The target is a transcriptional regulator protein from Hyphomicrobiales, possibly a single domain of it.

Target sequence: MIENDIFRALADPTRRAIFEKLAAGGTNASALREGMEISQPAMSQHLSALRSAGLIKEERQGRFVNYEVDPDGLALIAQWLAKYRAYWPARIDALKLLLKDMDQ

Starting antibody Fv, numbered sequentially along each chain: VH: EVQLVQSGAEVKKPGASVKVSCKASGYTITHFYFYWVRQAPGQGLEWIGEIDHPSGNTNFNEKFKSRATLTVDTSTSTAYLELSSLRSEDTAVYYCARGYGMAYWGQGTLVTVSS VL: DIQMTQSPSSLSASVGDRVTITCKASQNVDDNVAWFQQKPGKAPKGLIRSATTLQSGVPSRFSGSGSGTDFTLTISSLQPEDFATYYCQQDDGYPITFGQGTKVEIK

Modelled complex:
């Protein structure tokens, strides 16, 4: 799954809020709608977009579908962040201090 | 208590525009949709569209999409419906609604279009 | 568009009567049906969501049933305040659509 699909899926603040609620615990569309008051066809579209981006997965339980965060989707976000690890403030500050000591 | 208070009645000529406001109060949820529904005199209910508070995302009945604009002001929790190029057939009571299953409705705003 | 067809279009009933209103969807809408009550000059009021779930504060004499294409609103014992027009609605798909309404009148 490419980073562009993930960022597009999470660019919508409502879709991010849905993802965050699912990260706190998997649930079905009705329970999400109780907390967010989103129309049924809009919730279906948001969940489809998150699933297509690989950020969530679904599991049928009889007549109902449960959604939960897909760990593989989170791994892709983590990989993207890791590309820029050298810019993380703690590592940059530590390296600068070490180099300063070596120049003495 | 959830309350939806709409702006007052409007009288317009054909070809004009109207903007109806809907102020939500008493809510405890940060993400919810405003629905817009109209009712012509003696007729049933017709869904116009919906807008997400606070994102501003919209979905429209295609019948109105070219003439309707939905906006939301998140600082005042107020939704707006603007309908342009008014015709006599647009004479109706315009309602905003909210809640799971459209549980809560504003008092309605009568818009009369006459020459 | 998903059509919602109500029947009857009107009915006359007495206080205490059991009243049944039906609504048929032109395609499967699962349980994505709501019912509304509207009195003259007033905004609609939500009664039922998700085909069977009573909205908060709605008297238990109201009940909803059905799934798929055929739905029913039942008033088990009609009260004076129940004389109104009733609408069904689907929100399974866009556009959200309503039935034509059923007027319940005093016999």
């Amino acid at each position: 799954m490419i980073e562009n699909d993930i960022f597009r899926a999470l660019a919508d603040p409502t879709r991010r809020a849905i993802f965050e609620k699912l990260a706190a615990g998997g649930t079905n569309a009705s329970a999400l709608r109780e907390g967010m008051e989103i129309s049924q066809p809009a919730m279906s579209q948001h969940l489809s977009a998150l699933r297509s981006a690989g950020l969530i997965k679904e599991e049928r339980q009889g007549r109902f579908v449960n959604y939960e965060v897909d760990p593989d989707g989170l791994a892709l976000i983590a990989q993207w962040l890791a590309k820029y690890r050298a810019y993380w403030p703690a590592r940059i500050d530590a390296l600068k201090l070490l180099l300063k000591d070596m120049d003495q | 208590e959830v309350q939806l208070v709409q702006s007052g009645a409007e009288v317009k000529k054909p070809g004009a525009s109207v903007k109806v406001s809907c102020k939500a109060s008493g809510y405890t949820i940060t993400h919810f949709y405003f629905y817009w529904v109209r009712q012509a005199p003696g007729q049933g209910l017709e869904w116009i569209g919906e807008i997400d508070h606070p994102s501003g995302n919209t979905n429209f009945n295609e019948k109105f999409k070219s003439r309707a604009t939905l906006t939301v002001d998140t600082s005042t929790s107020t939704a707006y419906l603007e309908l342009s190029s008014l015709r006599s057939e647009d004479t109706a009571v315009y309602y905003c609604a909210r809640g799971y299953g459209m549980a809560y409705w504003g008092q309605g705003t009568l818009v009369t279009v006459s020459s | 568009d998903i059509q919602m067809t109500q029947s009857p279009s009107s009915l006359s009933a007495s206080v205490g009567d059991r009243v049944t209103i039906t609504c048929k969807a032109s395609q499967n809408v699962d349980d994505n049906v709501a019912w509304f009550q509207q009195k003259p000059g007033k905004a609609p009021k939500g009664l039922i969501r998700s085909a069977t779930t009573l909205q908060s504060g709605v008297p238990s004499r109201f009940s909803g049933s059905g799934s798929g294409t055929d739905f029913t609103l039942t008033i088990s014992s009609l009260q004076p305040e129940d004389f109104a027009t009733y609408y069904c609605q689907q929100d399974d798909g866009y556009p959200i659509t309503f039935g034509q309404g059923t007027k319940v009148e005093i016999k």

All structures and binding effects described here come from computational prediction, not from measurement.

## Round 1: Heavy 99 and light 32

Heavy G99→N + light N32→D is computed to be unfavorable relative to the starting design. Heavy N99, in CDR-H3, rests against target E37, which the glycine only grazed. Light D32, in CDR-L1, keeps its contact with target Q40 and adds a salt bridge to target R33, while heavy N59 gains a hydrogen bond to target Q45. These added contacts do not explain the setback, and the starting design remains the current lead.

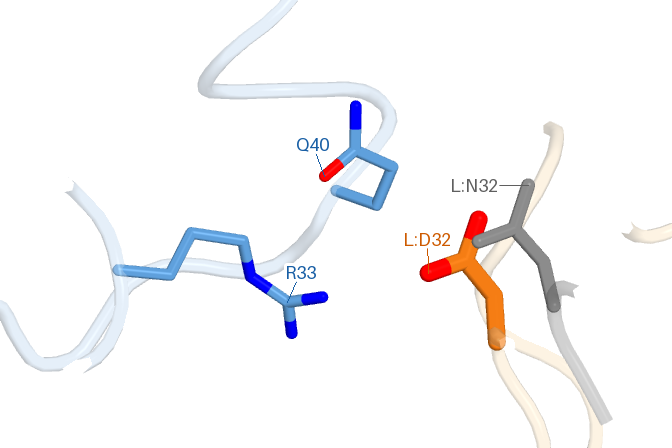
Light N32→D beside target R33 and Q40, with the old side chain in gray, the new one in orange and target residues in blue. In every panel, a dashed line is a polar contact in that particular model; a bond that most other predictions lack is treated as absent in the text.

## Round 2: Heavy 33 and 98

Heavy Y33→F + heavy R98→P is predicted to destabilize the complex severely. In the current lead, heavy Y33 of CDR-H1 forms a backbone-to-backbone hydrogen bond with target E37 and lies against target I38 and A42. Heavy R98 of CDR-H3 forms a salt bridge with the same E37. Proline removes that charge and restricts the backbone, a plausible cause, but the variant cannot be placed reliably on the target. Neither swap is kept.

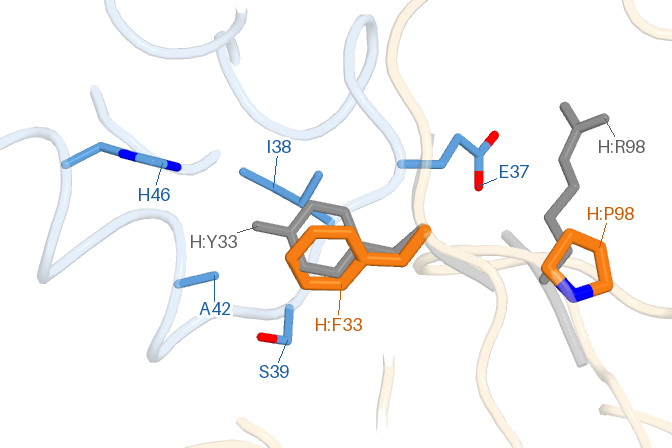
Heavy Y33→F + heavy R98→P, shown with target E37, I38, S39, A42 and H46.

## Round 3: Heavy 99 and light 94

Heavy G99→R + light Y94→I is computed to be strongly unfavorable, and no dependable binding mode emerges. Light Y94, in CDR-L3, ordinarily covers target P41 and hydrogen-bonds to target S39 and the backbone of A42. Isoleucine has neither its ring nor its hydroxyl. Arginine at heavy 99 could in principle pair with target E37, but may not fit where a glycine stood. Either swap could be responsible, and both are dropped.

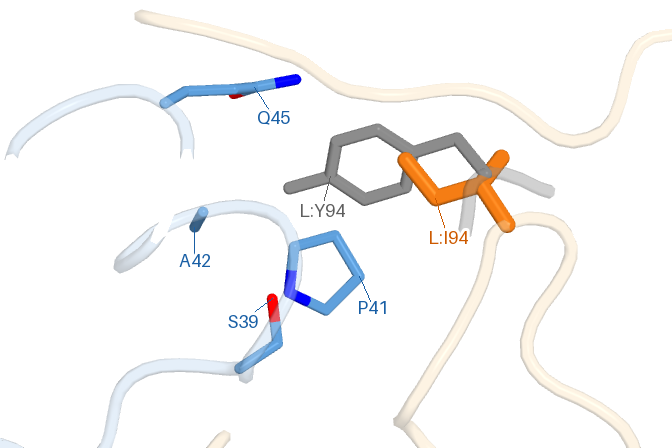
Light Y94→I near target S39, P41, A42 and Q45.

## Round 4: Heavy 31 and 33

Heavy H31→F + heavy Y33→L leaves predicted stability essentially unchanged. Heavy F31 retains the histidine's contacts with target A17 and M36 and extends to the helical residues P13 and T14. Heavy L33 stays against target I38 and exchanges A42 for S39. Its hydrogen bond to target E37 survives, as a bond between backbones can when a side chain changes. The two CDR-H1 swaps may be individually neutral or may offset each other. The current lead stands.

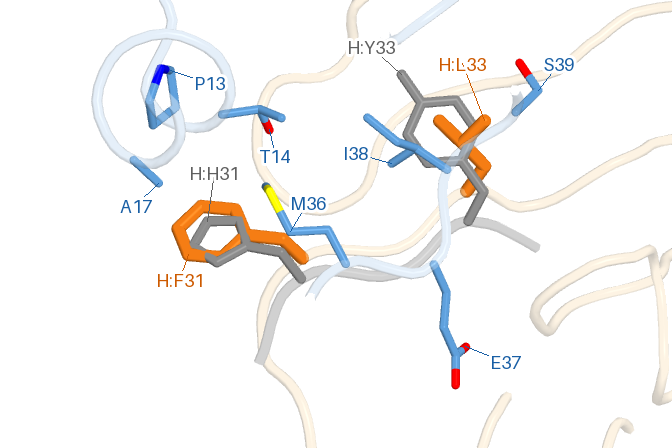
Heavy H31→F + heavy Y33→L among target P13, T14, A17 and M36 through S39.

## Round 5: Heavy 33 and light 91

Heavy Y33→F + light D91→E is predicted to stabilize the complex, and this variant becomes the current lead. Heavy F33 preserves the tyrosine's contacts and adds target S39. Light E91, in CDR-L3, is one methylene longer than aspartate and reaches target Q40 while maintaining the salt bridge to R33. Heavy H31 also gains a backbone-to-backbone hydrogen bond with target E37.

A closer fit may explain the gain, though the credit cannot be divided. Since heavy F33 is accommodated here, proline becomes the likelier cause of the loss in round 2.

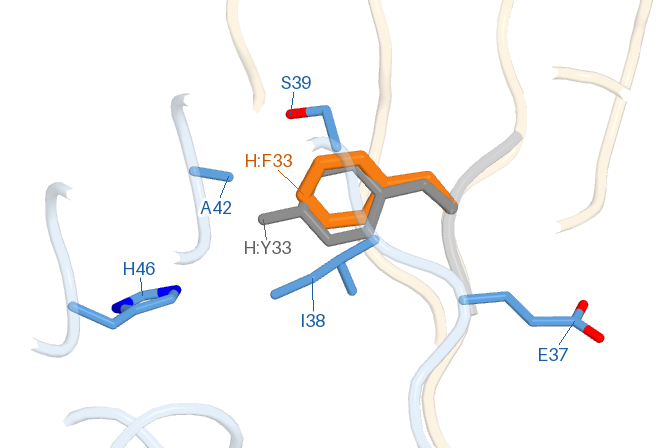
Heavy Y33→F alongside target E37, I38, S39, A42 and H46.

## Round 6: Heavy 99 and light 96

A large destabilization is predicted for heavy G99→N + light I96→R, and the pair is discarded. The original residues only brush the target, heavy G99 at E37 and light I96, in CDR-L3, at S39. Yet the variant has no credible docked arrangement. Heavy N99 still allowed one in round 1, so suspicion falls on the long, charged arginine, which may crowd the binding site.

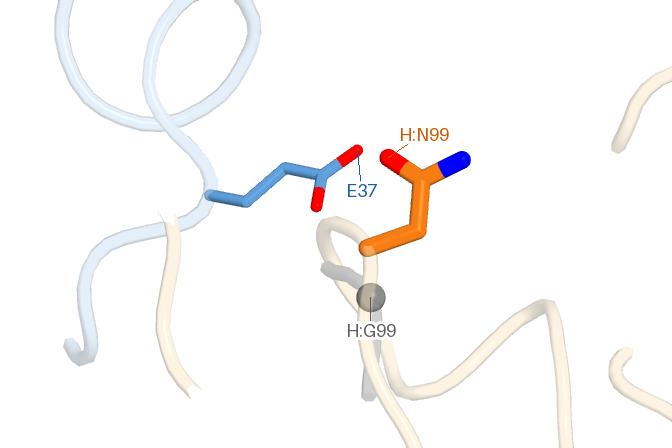
Heavy G99→N next to target E37.

## Round 7: Heavy 32 and 55

Heavy F32→K + heavy S55→N is computed to be about neutral. Heavy N55, in CDR-H2, trades the serine's contact with target P13 for hydrogen bonds to D12 and T14. Heavy K32, despite its complementary charge, fails to hold target E37, where the phenylalanine rested. Elsewhere in CDR-H1, F33 settles against target E37, but I29 leaves it, and H31 loses target A17 and M36. Gains in one loop may balance losses in the other. Neither swap is carried forward.

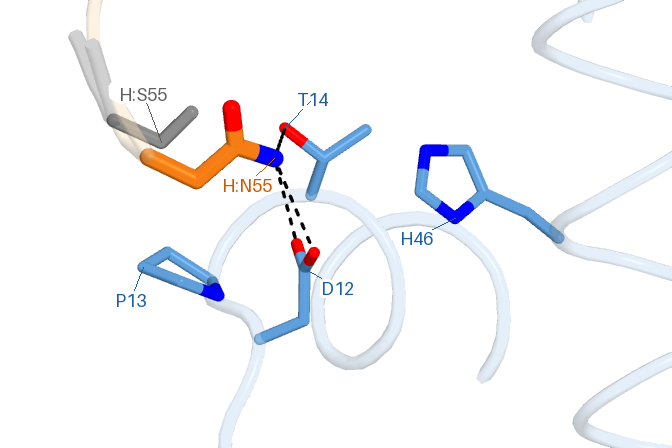
Heavy S55→N with target D12, P13, T14 and H46.

## Round 8: Light 91 and 94

Light E91→D + light Y94→D is computed to be highly unfavorable, leaving the antibody's position on the target uncertain. Aspartate at light 91 merely restores the starting residue, which paired with target R33. The more probable cause is at light 94, where a small carboxylate replaces the ring over target P41. Together with round 3, this suggests that the site needs a broad side chain. The current lead is retained.

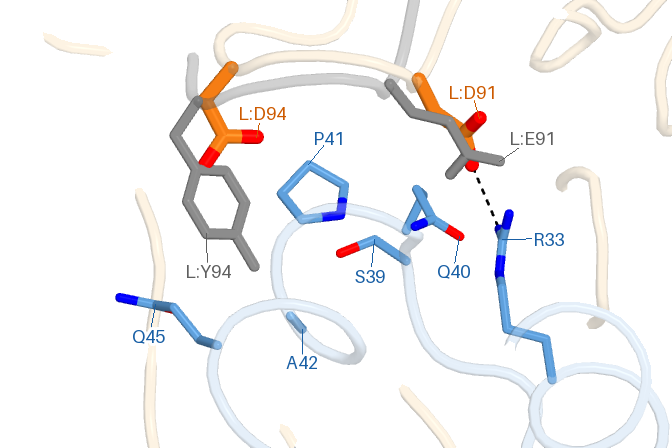
Light E91→D + light Y94→D facing target R33, S39 through A42, and Q45.

## Round 9: Heavy 100 and light 49

Heavy Y100→W + light R49→K is predicted to destabilize the complex and is not adopted. The larger ring of heavy W100, in CDR-H3, still lies along target R33 and E34 and also reaches S30 on that helix. Light R49, a framework residue, had formed a salt bridge with target E34, whereas lysine makes no lasting contact. Charge alone seems insufficient, perhaps because the bridge needs arginine's reach and broad guanidinium group. The tryptophan's own effect is unresolved.

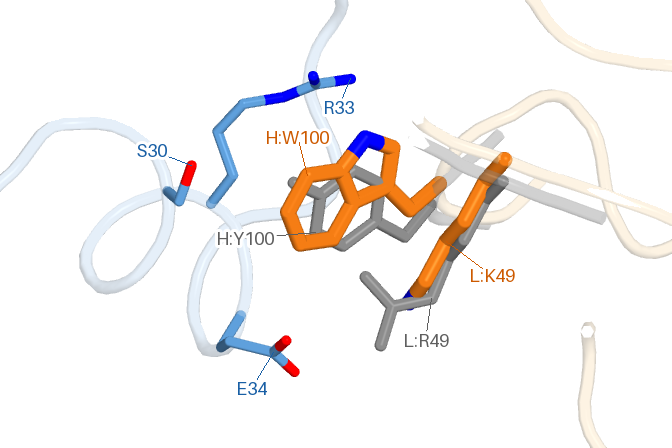
Heavy Y100→W + light R49→K beside target S30, R33 and E34.

## Round 10: Heavy 50 and light 96

For heavy E50→I + light I96→T, the computed effect is very unfavorable, and both swaps are set aside. In the current lead, heavy E50 of CDR-H2 hydrogen-bonds to target S39, with light I96 at the edge of the same residue. An isoleucine side chain cannot accept that bond, and threonine makes light 96 smaller and more polar. The polar partner of S39 may be the greater loss, but the prediction yields no trustworthy geometry to inspect.

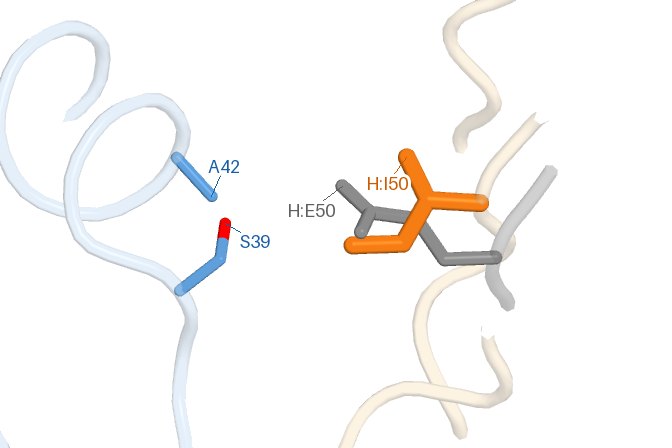
Heavy E50→I near target S39 and A42.

## Round 11: Heavy 29 and light 93

Predicted stability hardly moves with heavy I29→A + light G93→R. Shortening heavy 29, in CDR-H1, removes its contact with target E37. Light R93, in CDR-L3, only skims target P41, as the glycine did. Both positions appear peripheral, and the current lead keeps its original residues.

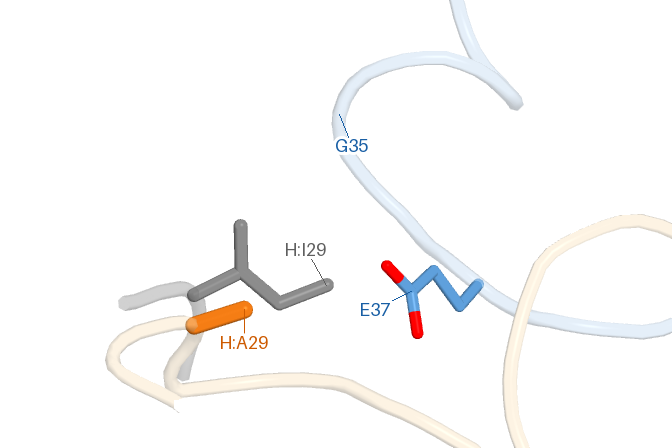
Heavy I29→A with target G35 and E37.

## Round 12: Heavy 35 and light 96

Heavy Y35→H + light I96→L is computed to be unfavorable. Heavy Y35, in CDR-H1, lies against target S39 and hydrogen-bonds to its backbone, while the shorter histidine scarcely reaches it. Light L96 now meets target P41, and the backbone of heavy G99 gains a hydrogen bond to target E37. These additions apparently fail to make up for the looser hold on S39, and the pair is dropped.

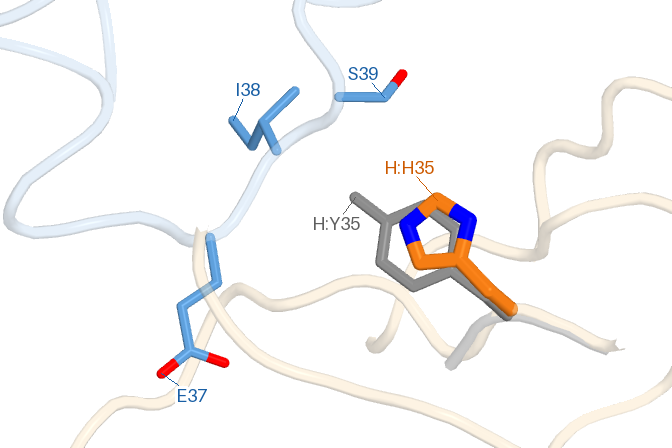
Heavy Y35→H beside target E37, I38 and S39.

## Round 13: Heavy 50 and light 96

Heavy E50→G + light I96→L is predicted to destabilize the complex greatly, so the current lead stays. Light L96 again contacts target P41, but glycine gives up the hydrogen bond to target S39. Heavy Y35 and light Y94 also lose their bonds to the backbones of target S39 and A42, respectively. Heavy S55 shifts from target P13 to hydrogen-bond with D12 and T14.

The same leucine accompanied a smaller loss in round 12. Along with round 10, this suggests that heavy E50 helps organize the network around S39.

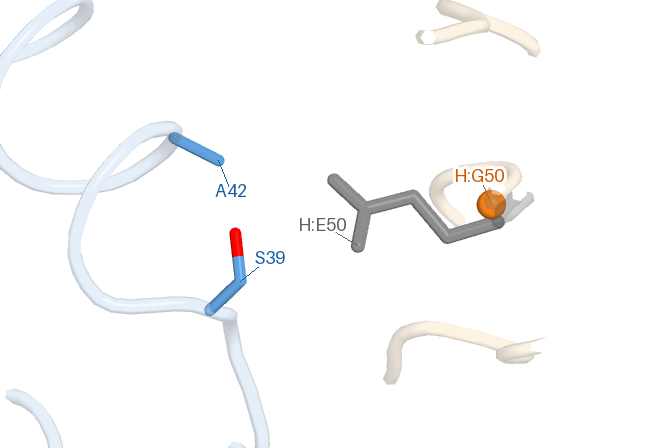
Heavy E50→G near target S39 and A42.

## Round 14: Heavy 100 and light 32

Heavy Y100→F + light N32→Y makes no appreciable difference to predicted stability. Heavy F100 covers target R33 and E34 as the tyrosine did, suggesting that the hydroxyl is dispensable. Light Y32 stays against target Q40 and adds a hydrogen bond to it, with no net benefit for the pair. Neither swap is kept.

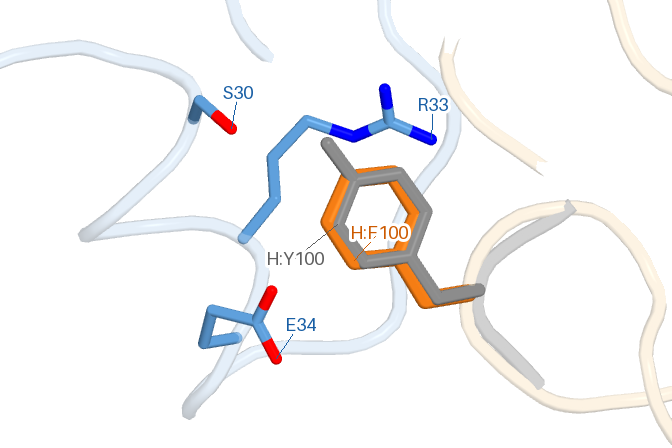
Heavy Y100→F alongside target S30, R33 and E34.

## Round 15: Heavy 100 and light 49

Destabilization is predicted for heavy Y100→F + light R49→T, and the current lead is unchanged. Short, uncharged threonine loses the salt bridge to target E34, and heavy F100 now touches only target R33. Because that phenylalanine was tolerated in round 14, the missing arginine is the likelier cause, consistent with round 9.

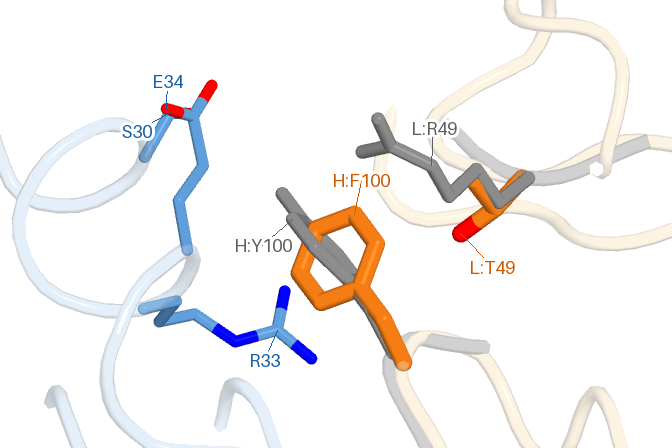
Heavy Y100→F + light R49→T with target S30, R33 and E34.

## Round 16: Heavy 55 and light 94

Heavy S55→T + light Y94→W is computed to be favorable, and both swaps are kept. Heavy T55 retains the serine's contact with target P13. Light W94 gives up the tyrosine's hydrogen bonds but spreads across target P41, A42 and Q45. Broad aromatic coverage of this helix may matter more than those bonds, which would also fit the losses with isoleucine and aspartate. The threonine may contribute too, since neither swap is tested alone.

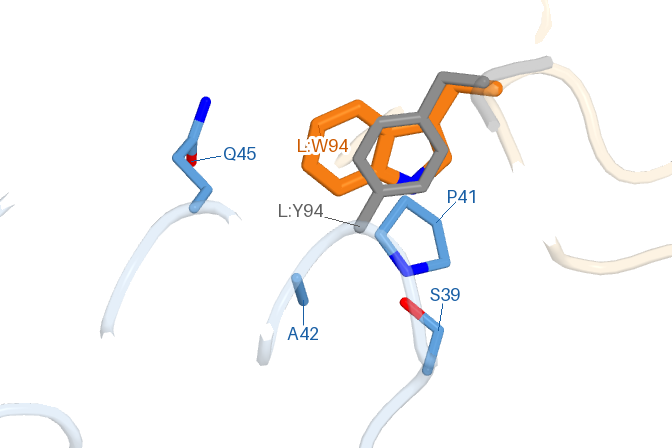
Light Y94→W against target S39, P41, A42 and Q45.

## What the target wants

The best design carries heavy Y33→F + heavy S55→T + light D91→E + light Y94→W. It is predicted to form a far more stable complex than the starting design, with moderate confidence in the interface.

Final sequence: VH: EVQLVQSGAEVKKPGASVKVSCKASGYTITHFFFYWVRQAPGQGLEWIGEIDHPTGNTNFNEKFKSRATLTVDTSTSTAYLELSSLRSEDTAVYYCARGYGMAYWGQGTLVTVSS VL: DIQMTQSPSSLSASVGDRVTITCKASQNVDDNVAWFQQKPGKAPKGLIRSATTLQSGVPSRFSGSGSGTDFTLTISSLQPEDFATYYCQQEDGWPITFGQGTKVEIK

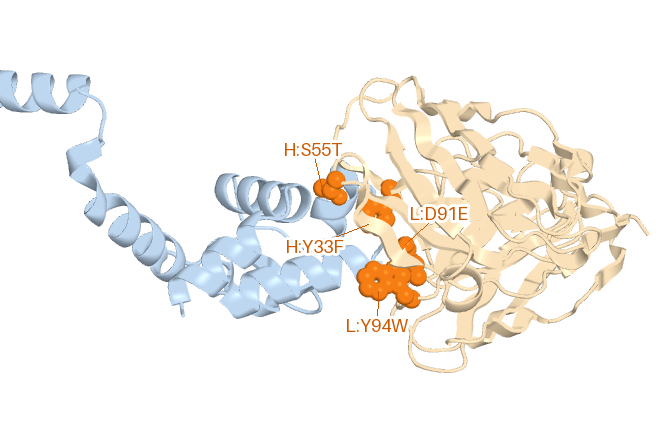
The whole final complex, with the target in pale blue, the antibody in pale orange and the side chains that differ from the start as orange spheres.

The predictions favor a close grip on the target loop from M36 to S39. Target S39 is best served by glutamate at heavy 50 and tyrosine at heavy 35. Target E37 takes a salt bridge from heavy R98 and backbone bonds from heavy 31 and 33, with a hydrophobic side chain at 33 lying against target I38.

On the flanking helices, the predictions favor a large aromatic at light 94 over target P41, A42 and Q45, and an aromatic at heavy 100 along target R33 and E34. That charged pair is matched by an acid at light 91, glutamate in the best design, and by arginine at light 49. Heavy D52, T55 and N57 meet target D12 through T14, although D52 sits close to the like charge of D12.

Swaps to avoid, all judged from paired changes, include removing heavy E50 or light R49, shrinking heavy Y35 or light 94, and placing proline at heavy 98. Replacements at heavy G99 and light I96 appear only in variants computed to be unfavorable. Extra peripheral contacts do not reliably raise predicted stability, especially when the hold on target S39 or E34 is lost.